Reading the interface between a minibinder and a bacterial thioredoxin domain

The surface this binder covers is mostly loops, with exposed tryptophans and a proline alongside a positively charged stretch of arginine and lysine. It belongs to a bacterial thioredoxin domain-containing protein, and the binder is an 85-residue helical minibinder. Nothing here has been measured; every structure and binding outcome is a computed prediction.

The target sequence is: MAAPYASNQPERSAIDATQGLVALDFGANWCGYCRAAEPLIDQALGDYPAARHIRVEDGPGRPLGRSFRIKLWPTVVVLKDGQEVARVVRPVDADAVRQALAQAGA

The starting binder is: SMEGKLDKIVDAVEANPNVSLDDLYQDMMSLMAPMDDEDFDEADDALADFIKAVKADPKRMMRHFRRFIRRLRRIIRRFLRKLAQ

Backbone model:
Amino acid sequence: MAAPYASNQPERSAIDATQGLVALDFGANWCGYCRAAEPLIDQALGDYPAARHIRVEDGPGRPLGRSFRIKLWPTVVVLKDGQEVARVVRPVDADAVRQALAQAGA
Amino acid sequence: SMEGKLDKIVDAVEANPNVSLDDLYQDMMSLMAPMDDEDFDEADDALADFIKAVKADPKRMMRHFRRFIRRLRRIIRRFLRKLAQ
């Protein structure tokens, strides 16, 4: 099961320092789009077992989401060695998330 | 229209001041999403100020909301004027 969106927000520098494939998932636990997307995101990440799924709660003025220019929830930012290589906004199927993950060369 | 969508949100909040701040935030982010980064950040700052003010002074929530809406309308009109040029 996916962990809930965490209210504790990592520093941007800690995110930039991550290595390997990371799916940085911005949203909120009460968000309908986020609940609808959860099984799709989980399904896609099932194909990438080495990927780390980090779920961060976003909100007004929160610095991590702003630094990634998050406007709509959920947004999954795909990182390779701390660098954004793709993103998907409000995915409607698992293929959209898989395509973003594939851009990281996974 | 952007202004029309804002008017509907305002009417809904005026009709039911007990609206969830989380639901209101999501509606505002959806409204604000088309704006360029500069106007979006200014609007997001205004929204953050509103949320902070309501948490500090919940009994005056509607006064804080109306102040936020005045700021947001100015930002939206500025953005829309840029699109018209």

At the outset, the binder's second helix lies against target Trp30, Pro60, Lys71 and Trp73. Its third helix also meets Pro60 and presents a row of aspartates to target Arg66 and Arg69. Each candidate makes one swap in the binder and is compared with the best design so far.

Does Asp22→His improve predicted binding? Yes. The aspartate, on the second helix, rests against target Trp30 and hydrogen-bonds to it. Histidine gives up that bond but stays in contact, and its polar ring may be a better match for the flat indole. Elsewhere, binder Ala33 settles against target Lys71, and binder Asp41 gains a backbone hydrogen bond with target Arg66. His22 is carried forward.

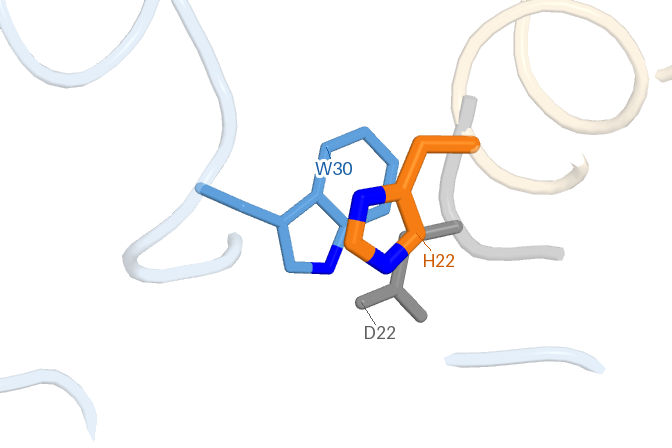
Asp22→His beside target Trp30, with the old side chain in gray, the new one in orange and the target in blue. Dashes in these pictures mark polar contacts in a single prediction; the discussion ignores those that don't recur across predictions.

What is the net effect of adding Ser30→Asp? A large gain in predicted binding. Serine only grazes target Leu72, whereas aspartate forms a salt bridge from the second helix to target Arg90, the likeliest source of the gain. Binder Asp37 also picks up a salt bridge to target Lys71, while binder Ala33 trades its contacts with that lysine for one with Leu72. Asp30 stays.

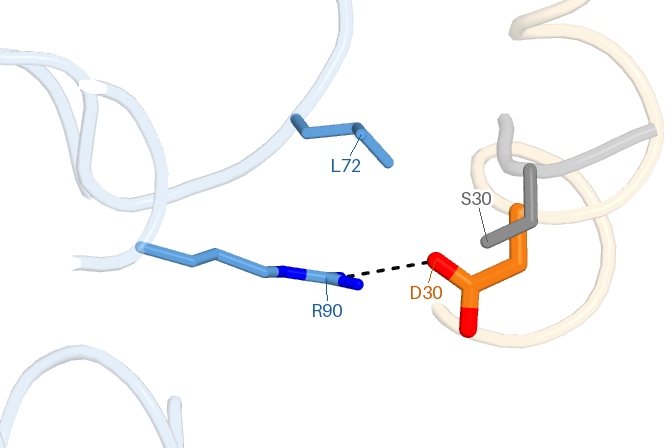
Ser30→Asp with target Leu72 and Arg90.

Does the His22→Gly candidate show enhanced computed affinity? No, it is greatly diminished. Without a side chain, position 22 all but loses touch with target Trp30. Glycine also tends to loosen helices, which may add to the cost. His22 remains.

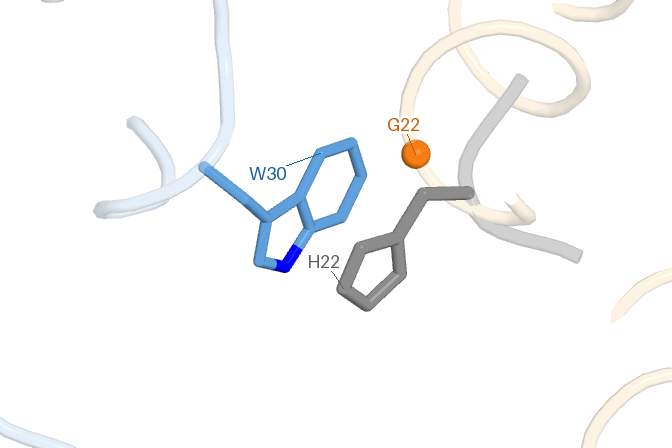
His22→Gly next to target Trp30.

Should we expect Gln26→Met to leave binding intact, or change it? The prediction is a change for the better. Glutamine, on the second helix, contacts only target Trp30, but methionine also reaches Cys31, Tyr33 and Trp73. A flexible, nonpolar side chain seems well suited to this largely aromatic patch. Binder Met29 gains contact with target Leu72 and Trp73 too. Met26 joins His22 and Asp30 in the best design so far.

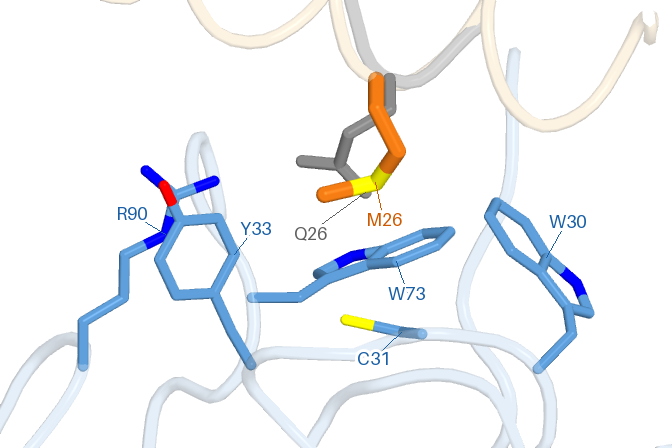
Gln26→Met among target Trp30, Cys31, Tyr33, Trp73 and Arg90.

Does Tyr25→Asn improve modelled binding? No, it's roughly neutral. The tyrosine spreads from the second helix across target Trp30, Gly59, Pro60 and Trp73. The smaller asparagine keeps only Trp30 and Pro60, which suggests that the ring's extra reach adds little. The swap is not kept.

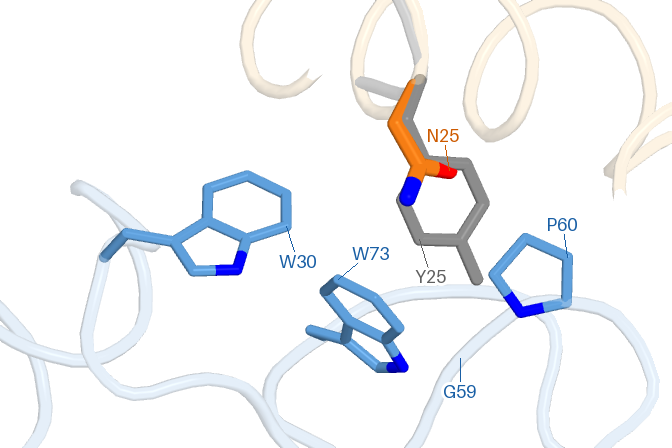
Tyr25→Asn with target Trp30, Gly59, Pro60 and Trp73.

What does Tyr25→Ile do to binding overall? No net effect is predicted. Isoleucine holds on to target Trp30, Pro60 and Trp73 but misses Gly59. Binder Ile51 now meets Pro60, while binder Met29 leaves target Lys71. Position 25 appears to accept quite different side chains that reach Trp30 and Pro60. Tyr25 stays in place.

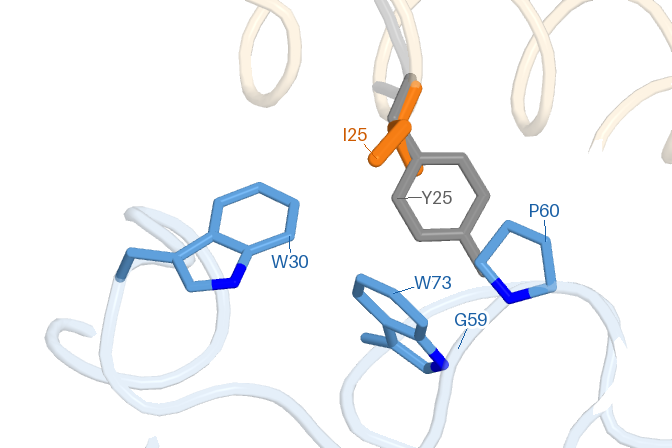
Tyr25→Ile with target Trp30, Gly59, Pro60 and Trp73.

Is predicted affinity enhanced by Ala48→Ile? No, it falls sharply. Both side chains touch target Pro60 from the third helix. With isoleucine, binder Ile51 also reaches Pro60 and binder Ala33 regains its backbone hydrogen bond with target Lys71. However, binder Tyr25 loses target Trp30, and binder Met29 loses target Leu72 and Trp73. The extra bulk may act as a wedge, shifting the second helix off its nonpolar partners. Ala48 is retained.

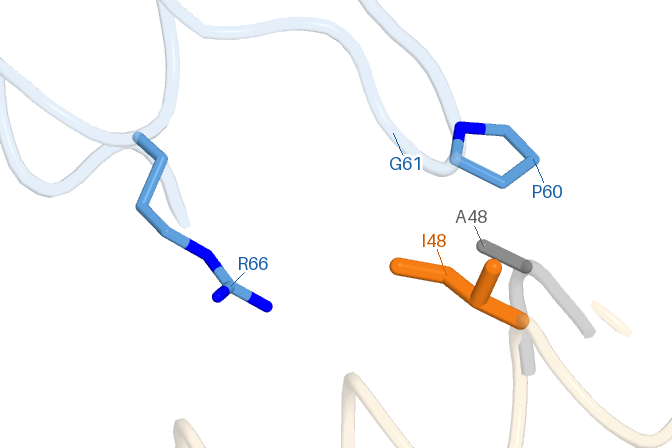
Ala48→Ile near target Pro60, Gly61 and Arg66.

Would Phe40→Asp leave binding as it is, or change it? It changes predicted binding for the worse. The phenylalanine, on the third helix, lies against target Lys71. Aspartate forms a salt bridge with target Arg69 instead, and binder Asp37 loses its bridge to Lys71. Another charge pair apparently cannot replace a ring covering the lysine, whose side chain is mostly hydrocarbon. Phe40 stays.

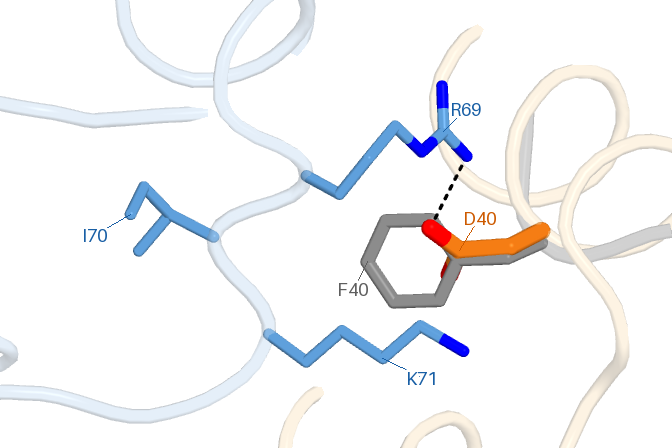
Phe40→Asp with target Arg69, Ile70 and Lys71.

Does His22→Leu improve binding to the target? No, it makes computed binding much worse. Leucine sits against target Trp30 as histidine does, so the contacts don't explain the drop. One possibility is that this position needs some polarity as well as bulk. The swap is dropped.

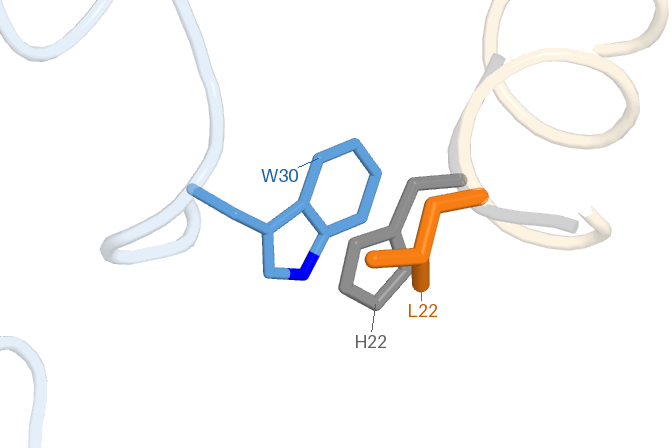
His22→Leu beside target Trp30.

What is the net effect of Asp37→Gln? A loss in predicted binding. The aspartate, on the third helix, forms salt bridges with target Arg69 and Lys71 and a backbone hydrogen bond with Arg69. Neutral glutamine merely leans on Arg69. Binder Asp41 also loses its bridge to Arg69 and its backbone bond with target Arg66, and binder Met29 leaves Lys71, although binder Ala33 gains a backbone bond there. The negative charge probably helps organize this whole region, and Asp37 is kept.

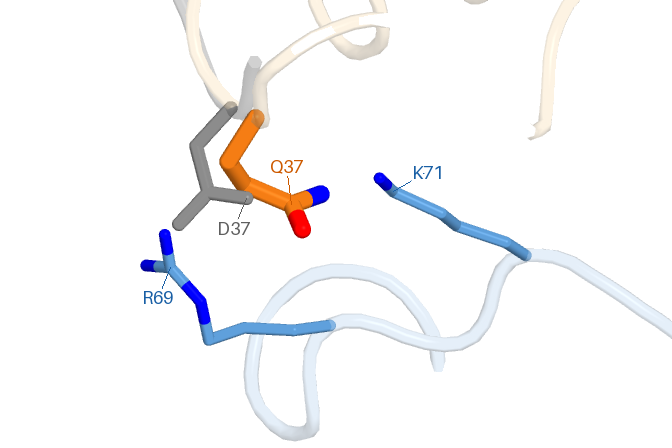
Asp37→Gln with target Arg69 and Lys71.

Does the Met35→Phe candidate have higher modelled affinity than the best design so far? No, the two are comparable. This residue sits in the loop between the second and third helices and hydrogen-bonds to target Lys71 through its backbone, which either amino acid can do. Binder Asp37 loses its salt bridge to Lys71 at no evident cost, hinting that this particular bridge is dispensable. Met35 remains.

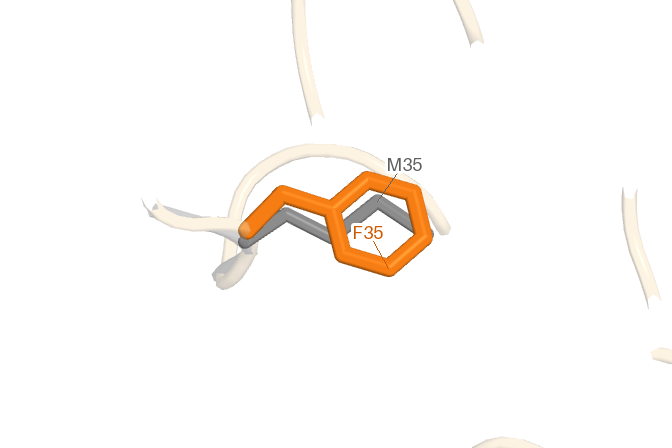
Met35→Phe, with no target residue close enough to be drawn.

Should we expect Asp44→Tyr to preserve binding, or alter it? The prediction is a change for the worse. From the third helix, aspartate touches target Pro60, hydrogen-bonds to the backbone of Gly61 and pairs with Arg66. Tyrosine lies against Pro60 and Arg66 and bonds to the backbone of target Gly59 instead. Binder Ala33 gains a backbone bond with target Lys71, but binder Tyr25 loses target Trp30 and Gly59, and binder Met29 loses target Leu72. Lost charge and added bulk may both contribute. Asp44 stays.

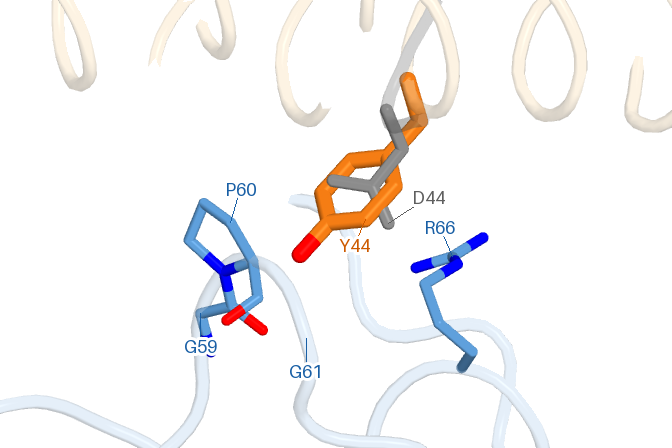
Asp44→Tyr with target Gly59, Pro60, Gly61 and Arg66.

Does Met29→Ile strengthen binding? No, predicted binding is far weaker. Methionine extends from the second helix across target Lys71, Leu72 and Trp73, while isoleucine reaches only Leu72. Binder Asp37 also loses its backbone bond with target Arg69 and its bridge to Lys71, though binder Ala33 gains a backbone bond with that lysine. Both side chains are nonpolar, so length and flexibility seem to be what matter. Met29 is retained.

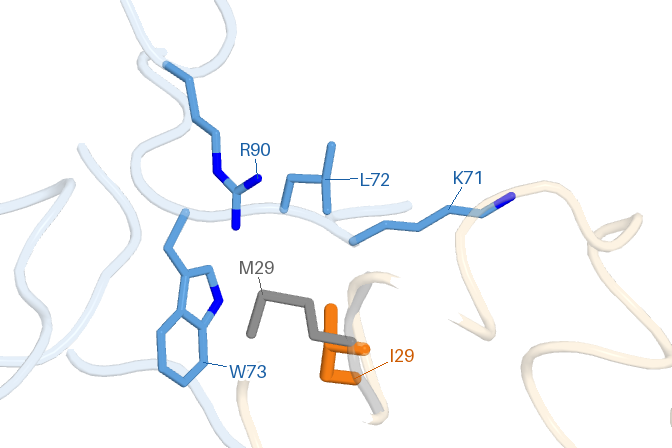
Met29→Ile with target Lys71, Leu72, Trp73 and Arg90.

Where does Ala33→Ile leave binding on balance? At a predicted net loss. Isoleucine, late in the second helix, keeps alanine's contact with target Leu72 and adds a backbone hydrogen bond with Lys71. Meanwhile, binder Asp37 loses its backbone bond with target Arg69 and its bridge to Lys71. The branched side chain may disturb how the neighboring stretch sits on the target. The design keeps Ala33.

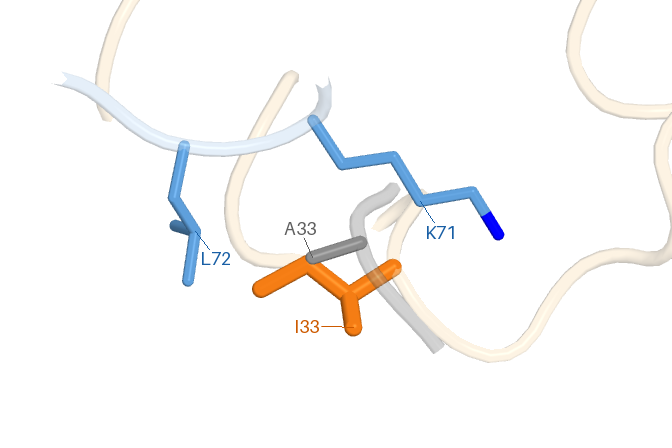
Ala33→Ile beside target Lys71 and Leu72.

Does the Asp41→Lys candidate show enhanced predicted affinity? No, it is much diminished. The aspartate, on the third helix, bridges target Arg66 and Arg69 and makes a backbone hydrogen bond with Arg66. Lysine finds no lasting partner, presumably because the arginines repel it. Binder Asp37 also loses some of its hold on Arg69, and binder Tyr25 slips off target Gly59. Asp41 stays.

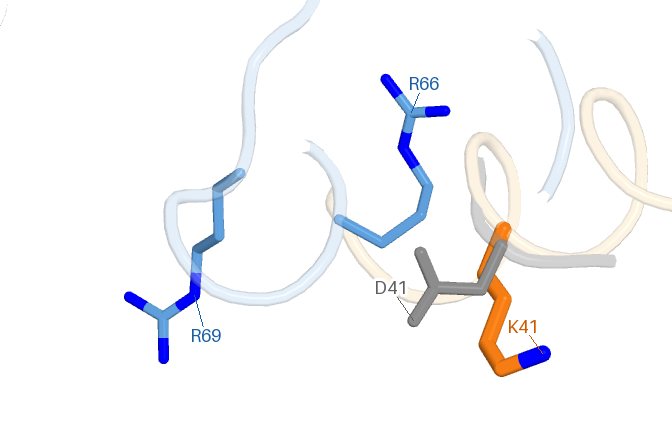
Asp41→Lys with target Arg66 and Arg69.

Is Phe40→Tyr expected to leave binding intact, or change it? The prediction is that it leaves binding intact. Tyrosine preserves the ring's contact with target Lys71 and adds a hydrogen bond to the backbone of target Ile70. That bond may do little more than repay the cost of taking the hydroxyl out of water. Set beside the aspartate candidate, this suggests that the ring is the useful part. Phe40 remains.

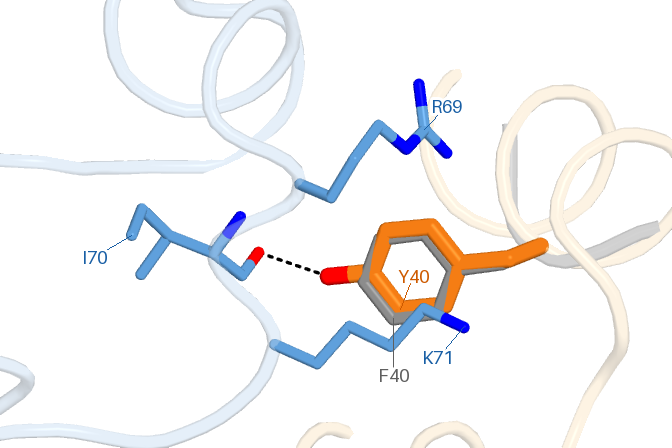
Phe40→Tyr with target Arg69, Ile70 and Lys71.

Does Asp37→Leu improve computed binding? No, it makes it far worse. Leucine cannot form the aspartate's salt bridges with target Arg69 and Lys71. This candidate cannot be placed reliably on the target, so its contacts are unknown. Together with the glutamine result, it suggests that losing the charge hurts and losing polarity as well hurts more. Asp37 is kept.

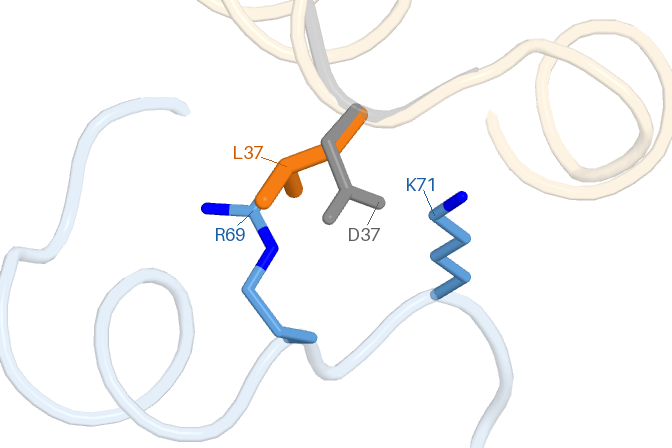
Asp37→Leu, laid onto the earlier design's pose, with target Arg69 and Lys71.

What is the net effect of His22→Phe? A large loss in predicted binding. Phenylalanine still rests against target Trp30, so the contacts again offer no explanation. An aromatic ring alone appears insufficient. Given the glycine, leucine and aspartate results, histidine may be favored because it combines a flat surface with polarity. His22 stays.

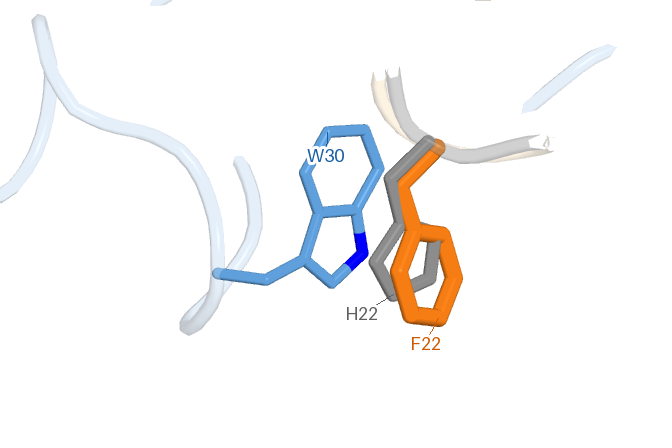
His22→Phe next to target Trp30.

Is modelled affinity enhanced by Leu47→Gln? No, it is diminished. Leucine, on the third helix, sits against target Pro60, whereas glutamine hardly reaches it. Binder Ile51 comes into contact with the proline, but apparently does not compensate. The proline's hydrocarbon ring probably prefers a nonpolar neighbor here, and Leu47 is retained.

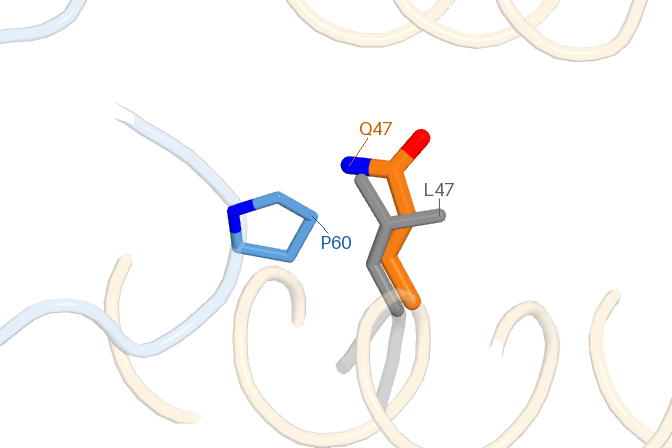
Leu47→Gln beside target Pro60.

The best design overall carries Asp22→His, Ser30→Asp and Gln26→Met. It is predicted to bind far better than the starting binder, and its interface is modelled with confidence.

Its sequence is: SMEGKLDKIVDAVEANPNVSLHDLYMDMMDLMAPMDDEDFDEADDALADFIKAVKADPKRMMRHFRRFIRRLRRIIRRFLRKLAQ

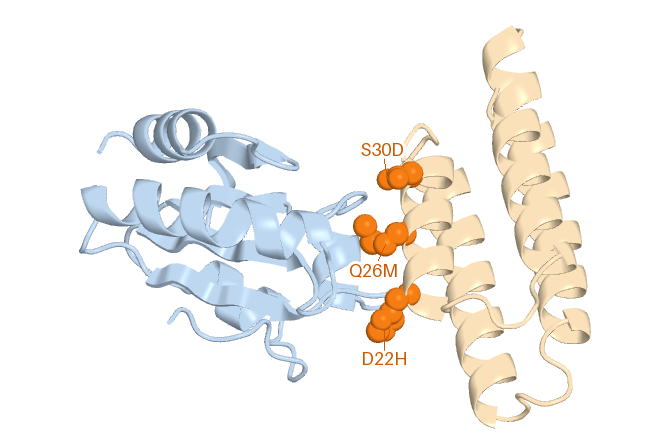
The whole final complex, with the target in pale blue, the binder in pale orange and the side chains that differ from the start as orange spheres.

On the binder's second helix, the predictions favor long, flexible, nonpolar side chains: Met26 against target Trp30, Cys31, Tyr33 and Trp73, and Met29 across target Lys71, Leu72 and Trp73. They also favor histidine at position 22 beside target Trp30 and aspartate at position 30 opposite target Arg90. On the third helix, they favor aspartates at 37, 41 and 44 facing target Arg66 and Arg69, an aromatic ring at 40 over target Lys71, and leucine at 47 against target Pro60. Binder Asp45 also pairs with Arg66, though no candidate tests its importance.

Binder positions 25 and 35 tolerate the swaps tried, but the other tested positions are more selective. The predictions argue against removing or reversing the third helix's negative charges, giving up the ring at 40, putting a shorter, branched residue at 29 or a polar one at 47, and using glycine or a purely nonpolar side chain at 22. They also favor keeping positions 33 and 48 small, since alanine fares better than isoleucine at both.